Changing a minibinder against an MmcB-related protein

The starting design was a helical minibinder of 86 residues, modelled with its first two helices lying against the target, a DNA repair protein MmcB-related protein from Maricaulis. Nothing was measured in a lab: every structure and outcome here was a computer prediction.

Target sequence: MEHAGLMDLTDVASASNPDIDDAQALMRGAARLLWQMGFSAIPEFILPDGRRADLMAIGRKGEMTIVEIKSGIADFRADNKWENYQGYCERIYFAVSQRFPHELIPEHAGLIVADGFGGAVVRESPVLALAPARRKALTLRFARAAADRLMRVDEGPTPSL

Starting design: MDEFIQATNDFFNYANRHGARVDIRKFIALRSALFSALEGGRRDTELLRAFKDEINSIVESYDGDDPEFDRLYRALIDKVDALLRQ

Co-folded model of the target and the binder:
Amino acid sequence: MEHAGLMDLTDVASASNPDIDDAQALMRGAARLLWQMGFSAIPEFILPDGRRADLMAIGRKGEMTIVEIKSGIADFRADNKWENYQGYCERIYFAVSQRFPHELIPEHAGLIVADGFGGAVVRESPVLALAPARRKALTLRFARAAADRLMRVDEGPTPSL
Amino acid sequence: MDEFIQATNDFFNYANRHGARVDIRKFIALRSALFSALEGGRRDTELLRAFKDEINSIVESYDGDDPEFDRLYRALIDKVDALLRQ
Repeated sequence: MEHAGLMDLTDVASASNPDIDDAQALMRGAARLLWQMGFSAIPEFILPDGRRADLMAIGRKGEMTIVEIKSGIADFRADNKWENYQGYCERIYFAVSQRFPHELIPEHAGLIVADGFGGAVVRESPVLALAPARRKALTLRFARAAADRLMRVDEGPTPSL
Repeated sequence: MDEFIQATNDFFNYANRHGARVDIRKFIALRSALFSALEGGRRDTELLRAFKDEINSIVESYDGDDPEFDRLYRALIDKVDALLRQ
């Protein structure tokens, strides 16, 4: 894929790879959808077992939702470990582009279709069991991660030129 | 235009979750085409009319009395109509 922005303008487009652009666009759209649904989300959230969720979101009542970004079929087939998030969330979604074949997504997971402008829930996630003590621990972990990231943004490395 | 994108997404996702008949693939394709053009400084009247037609089709499919849906529709359609008047 040629490095080109969304628009045919030479002055703005950053170098892009279809997988990277699709993943970043999917992340943006999924995050917009989560925010619209009343969630607050952190990208690249480290779970207690050391795994990294693409998006971890907490709802207004503390409900935990994980969204995994799958930018292509190869990415999805290489990472068939969604079951490892059971026990760390009440809902799990895969976020994919319109081009992704929806039938590949396990029926016991939710499905979001997204692009850079937003997303839509195509299939609701069933509600998964989440132990109350685990939810309390995840809530604290979420809060600490959010606070740490906020401080890093404020105190980040010397700005590049 | 963040407000226009937000109004679009608010309407679309509310409709999709609350009983209107929504062709998700068609709507996402129209949204992508329209906002990509607008980000490029291009106002495509045919896209705006197609987008408006789809919004109205979704509303016509809704069988209910829902003030929140009415509010979301109004917020979105007013923005579309303003662009069509330019």

The binder's Ile5, Arg31, Phe35 and Glu39 gathered around Phe117, a target loop residue whose backbone was hydrogen-bonded to the binder's Asn9. Arg31 also formed a salt bridge with the target's Asp115. The binder's Phe12, Ile24 and Ile28 covered hydrophobic residues on the target's strands, while its Asn13 and Arg25 added hydrogen bonds. A script chose the changes, and each trial was compared with the parent sequence, meaning the best design up to that point.

In trial 1, with Asn9Pro and Ile28Ser, predicted binding dropped sharply. Asn9 had held the backbone of the target's Phe117, and Ile28 had rested against the target's Gln98 and Val113. The variant could not be placed reliably. Proline tends to break helices and serine offers little hydrophobic surface, so either change could have done the damage.

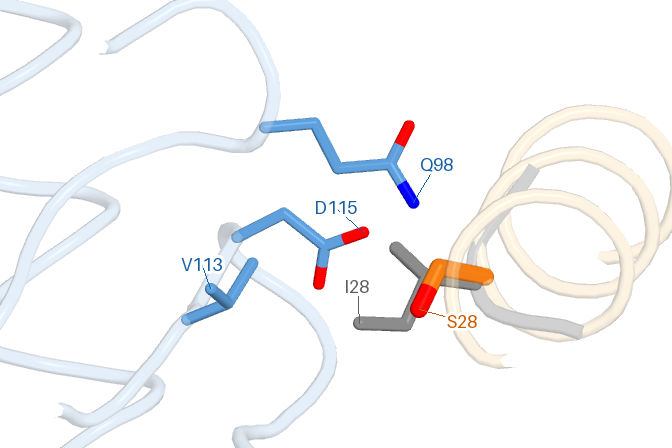
Ile28Ser overlaid on the parent's pose, with the old side chain in gray, the new one in orange and the target's Gln98, Val113 and Asp115 in blue. Here and below, any dashes link polar atoms that lie close in one sampled model; the text follows the consensus of the predictions, so the two can differ.

Trial 2 made Phe35Trp and Glu39Asp, which lowered the predicted affinity. Both original side chains had leaned on the target's Phe117, and the variant had no dependable binding position. A bulkier ring or a shorter acid may have fitted that phenylalanine poorly.

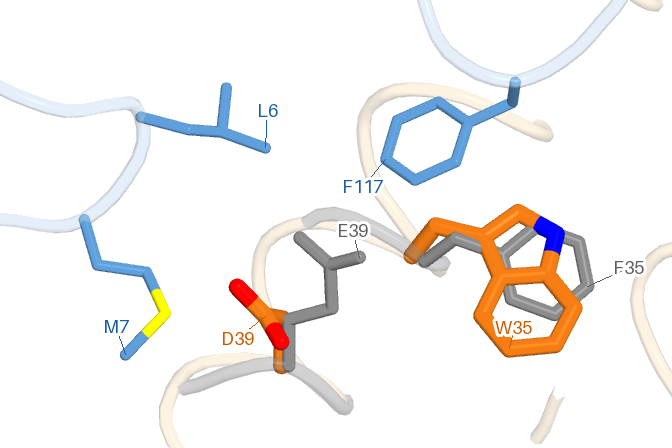
Phe35Trp and Glu39Asp on the parent's pose, with the target's Leu6, Met7 and Phe117.

The Ser32Val variant of trial 3 was expected to bind about as well as the parent sequence. Serine had only grazed the target's Asp115 and Phe117, whereas valine settled against its Ile20 and Asp115. However, the binder shifted and its Arg25 lost a hydrogen bond to the target's His102, perhaps cancelling any gain. Serine stayed.

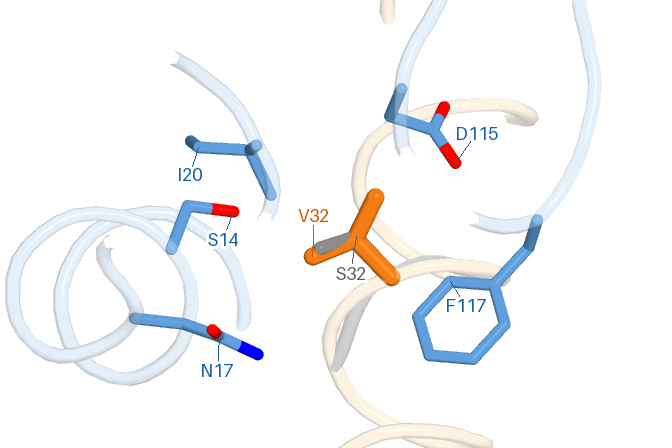
Ser32Val in the variant's pose, near the target's Ile20, Asp115 and Phe117.

Trial 4 set Asn13Ala and Phe35Trp against the parent sequence, and the predicted advantage went to the parent by a wide margin. Alanine could not keep Asn13's hydrogen bond to the target's Gln36, and no trustworthy arrangement emerged. Both variants carrying Trp35 had now fared poorly, which cast suspicion on it, although it was never tested alone.

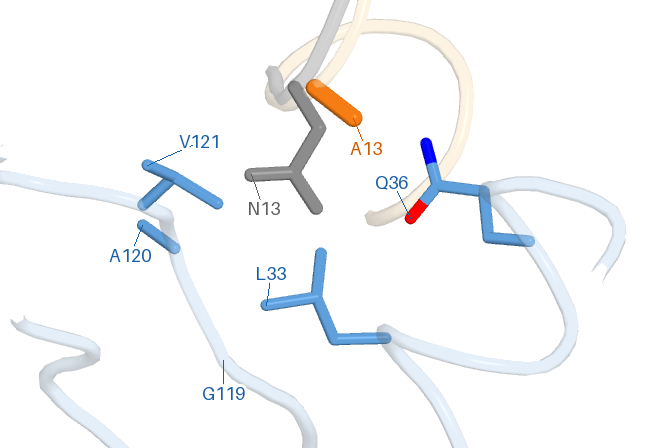
Asn13Ala on the parent's pose, among target residues including Leu33, Gln36 and Gly119.

Trial 5 looked at Gln6Asn and Ile28Leu, which hardly moved predicted binding. Binder position 6 remained at the fringe of the target's Gln36, and leucine met the target's Gln98 and Val113 as isoleucine had. Similar chemistry apparently did a similar job, and neither change was kept.

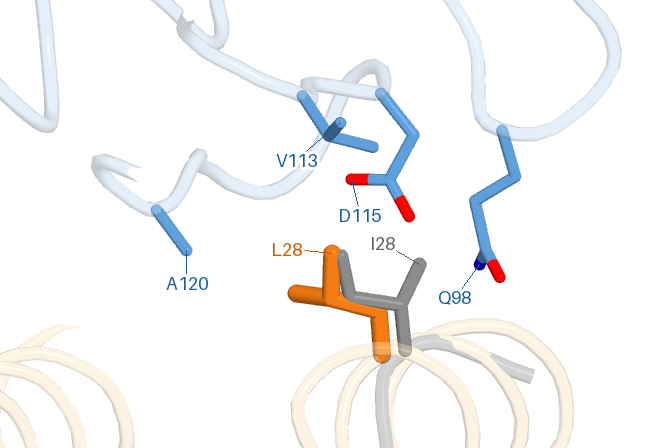
Ile28Leu beside the target's Gln98, Val113, Asp115 and Ala120.

Given Arg17Met in trial 6, modelled binding stayed level. Arginine had just brushed the target's Met37, and methionine found no lasting partner. Although the binder shifted, this position seemed to contribute little, and arginine remained.

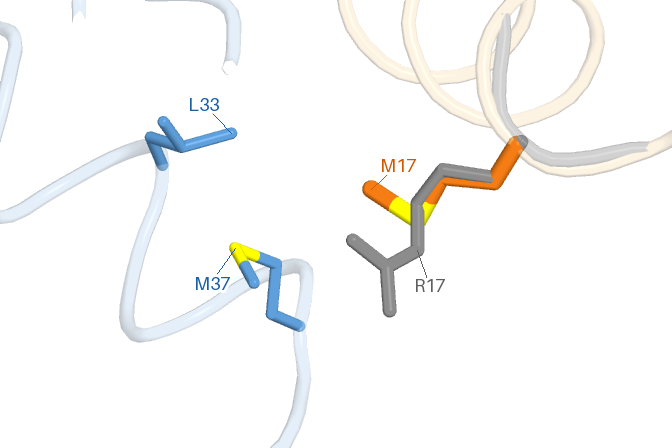
Arg17Met in the variant's pose, with the target's Leu33 and Met37.

Trial 7 introduced Ile28Val and Ser36Asn, which left computed affinity about the same. The smaller valine only skimmed the target's Gln98, Val113 and Asp115, and the backbone of the binder's Arg25 lost its hydrogen bond to that glutamine. Asn36, meanwhile, sat more firmly against the target's Phe117 than serine had. These effects may have balanced out, and the pair was set aside.

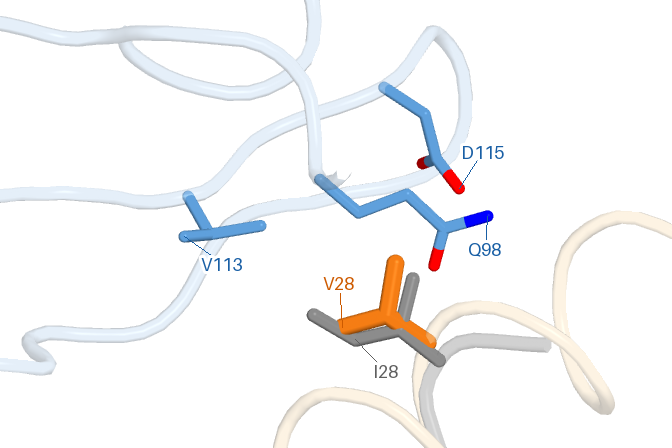
Ile28Val facing the target's Gln98, Val113 and Asp115.

The Arg85Ala variant of trial 8 was predicted to be about as able to bind as the parent sequence. This position lay on the binder's fourth helix, where neither side chain stayed in touch with the target. The change was dropped.

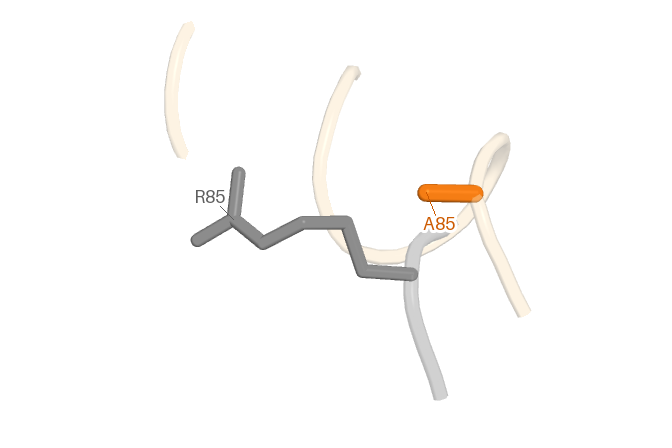
Arg85Ala, with no target residue near enough to draw.

In trial 9, Glu39Gln versus the parent sequence was a predicted tie. The binder moved, but glutamine still lay against the target's Phe117, suggesting that this contact did not need a negative charge. The parent sequence stood.

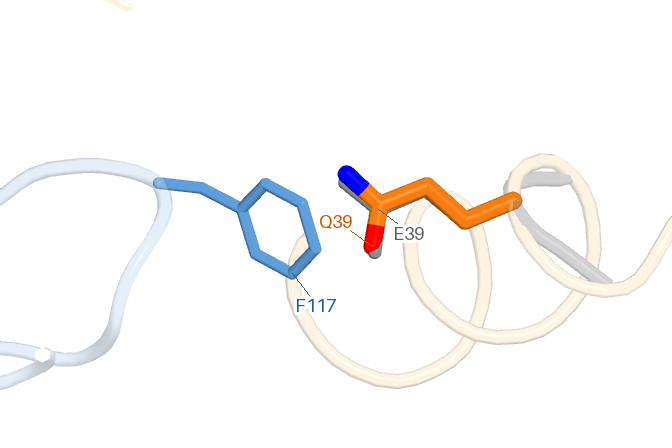
Glu39Gln in the variant's pose, next to the target's Phe117.

Trial 10 turned to Asp2Ala, which made no real difference to expected binding. At the start of the binder's first helix, neither aspartate nor alanine engaged the target consistently, and the change was not adopted.

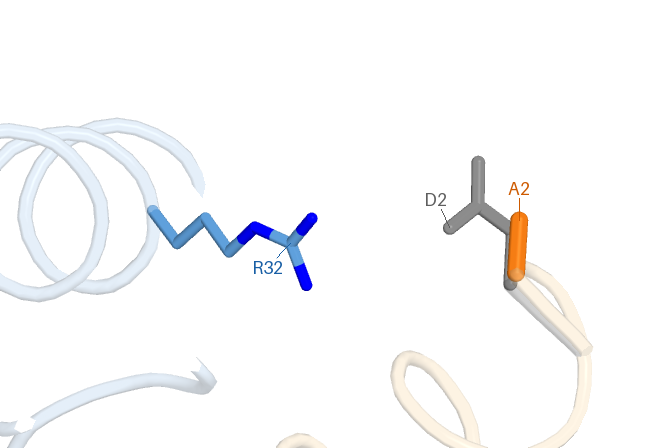
Asp2Ala with the target's Arg32.

With Arg17Met and Arg31Tyr in trial 11, predicted binding fell steeply. Arg31 had paired with the target's Asp115, lain against its Phe117 and Gly118, and hydrogen-bonded to that glycine's backbone. The variant's placement was too uncertain to interpret. Since Arg17Met alone had been neutral, Arg31Tyr was the likely cause, plausibly because tyrosine has no positive charge to offer the aspartate.

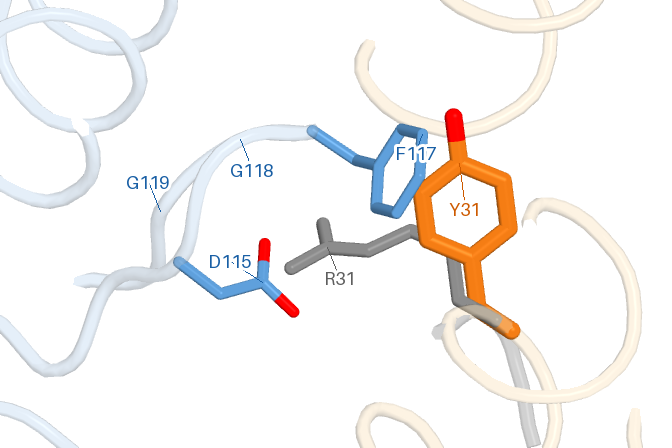
Arg31Tyr on the parent's pose, with the target's Asp115, Phe117, Gly118 and Gly119.

Trial 12 combined Ile24Arg and Arg25Gln, which reduced modelled affinity. Ile24 had covered the target's Val122, but arginine there merely grazed its Ala120. Arg25 had hydrogen-bonded to the target's Gln98 and His102, while glutamine kept only a faint contact with Gln98. Either loss could explain the result, and the starting design remained the parent sequence.

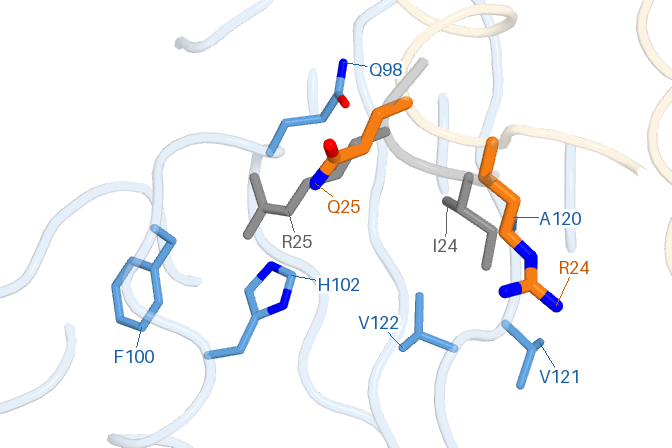
Ile24Arg and Arg25Gln among target residues including Gln98, His102, Ala120 and Val122.

In trial 13, Ile5Leu and Arg21Lys were predicted to leave the binder better able to bind. Leucine rested on the target's Phe117 as isoleucine had, and binder position 21, in a loop, had no persistent contact before or after. Elsewhere, the binder's Asn13 gained contact with the target's Leu33, and the backbone of its Arg25 lost the hydrogen bond to the target's Gln98. These contacts did not clearly explain the gain. Both changes entered the parent sequence.

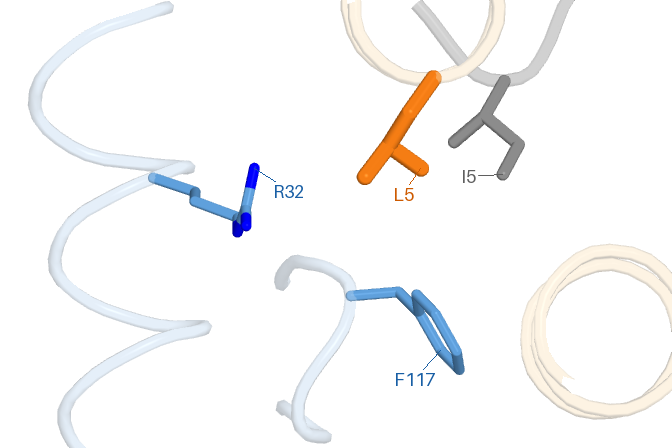
Ile5Leu beside the target's Arg32 and Phe117.

Trial 14 compared Phe12Leu with this new parent sequence, and the computed advantage went to the variant. Leucine kept the contact with the target's Ala120. Around it, the binder's Asn13, Arg25 and Ile28 gained packing against the target's Ala120, His102 and Asp115, respectively, while the binder's Gln6, Asn13 and Ile28 eased away from the target's Trp35, Leu33 and Gln98. The smaller side chain may have let the helices sit more snugly on the strands. Leu12 was carried forward.

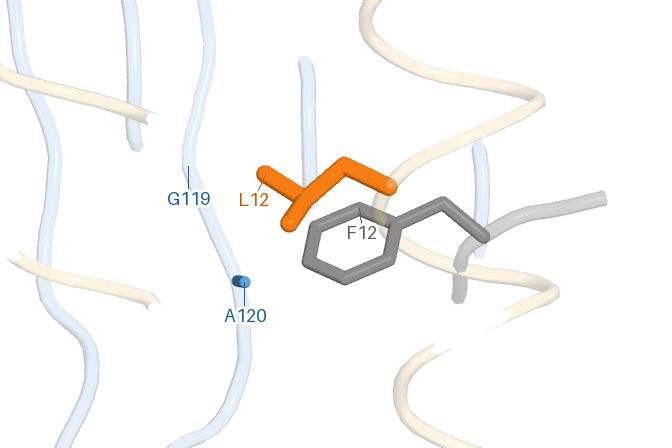
Phe12Leu against the target's Gly119 and Ala120.

Trial 15 looked at Ser32Thr and Glu39Met, which improved predicted binding. In the parent sequence, Ser32 now lay against the target's Asp115. Threonine hydrogen-bonded to that aspartate and also reached the target's Ile20. Methionine took over glutamate's contact with the target's Phe117, and the binder's Arg31 gained packing against the target's Gly118. Threonine has a hydroxyl that the valine of trial 3 lacked, and methionine is a more hydrophobic partner for a ring than glutamate or glutamine. Either could have helped, and both were kept.

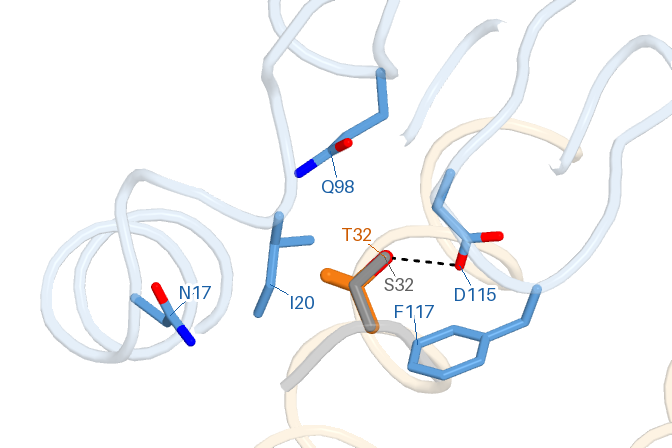
Ser32Thr among target residues including Ile20, Asp115 and Phe117.

Given His18Asn and Ser36Thr in trial 16, expected binding held about level. Binder position 18, in a loop, had no regular target partner in either form. Ser36 had lightly touched the target's Ser16, Asn17, Ile20 and Phe117, and threonine brushed only Phe117. Such marginal contacts seemed to matter little, and neither change was retained.

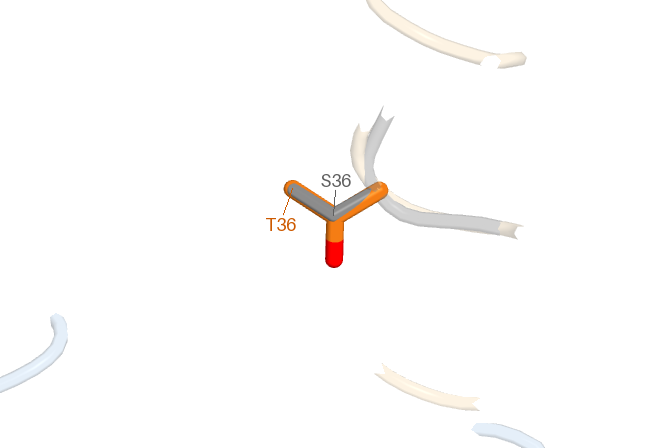
Ser36Thr in the variant's pose, with no target residue close enough to show.

The best design overall came from trial 15 and carried Ile5Leu, Phe12Leu, Arg21Lys, Ser32Thr and Glu39Met. It was predicted to bind far better than the starting design, and its interface was modelled with confidence.

Final design: MDEFLQATNDFLNYANRHGAKVDIRKFIALRTALFSALMGGRRDTELLRAFKDEINSIVESYDGDDPEFDRLYRALIDKVDALLRQ

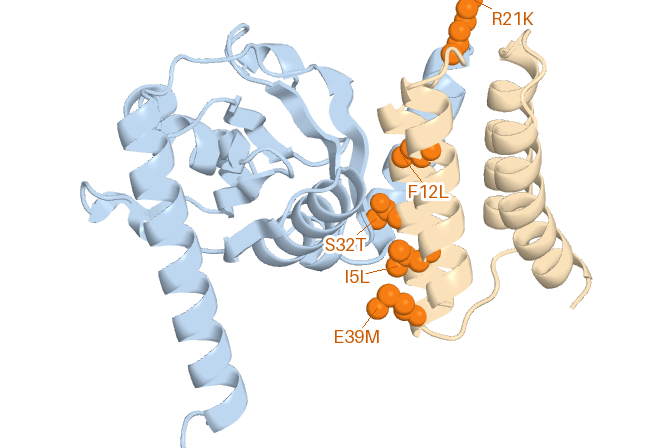
The whole final complex, with the target in pale blue, the binder in pale orange and the side chains that differ from the start as orange spheres.

The predictions favored a binder that surrounded the target's Phe117 with hydrophobic side chains, here Leu5, Phe35 and Met39, and met the target's Asp115 with a positive charge from Arg31 and a hydroxyl from Thr32. Over the target's Val113, Ala120 and Val122, they favored aliphatic residues at binder positions 12, 24 and 28, with leucine preferred to phenylalanine at 12 and leucine or valine tolerated in place of isoleucine at 28. Hydrogen bonds completed the interface, running from the binder's Asn9, Asn13 and Arg25 to the target's Phe117 backbone, Gln36 and Gln98 backbone, respectively.

The clearest thing to avoid, by these predictions, was trading the binder's Arg31 for tyrosine. Proline at 9, alanine at 13, arginine at 24, glutamine at 25, serine at 28, tryptophan at 35 and aspartate at 39 also appeared in losing variants, though only in pairs, so their individual costs remained uncertain. The changes tried at peripheral binder positions 2, 6, 17, 18, 36 and 85 brought no evident gain in predicted binding.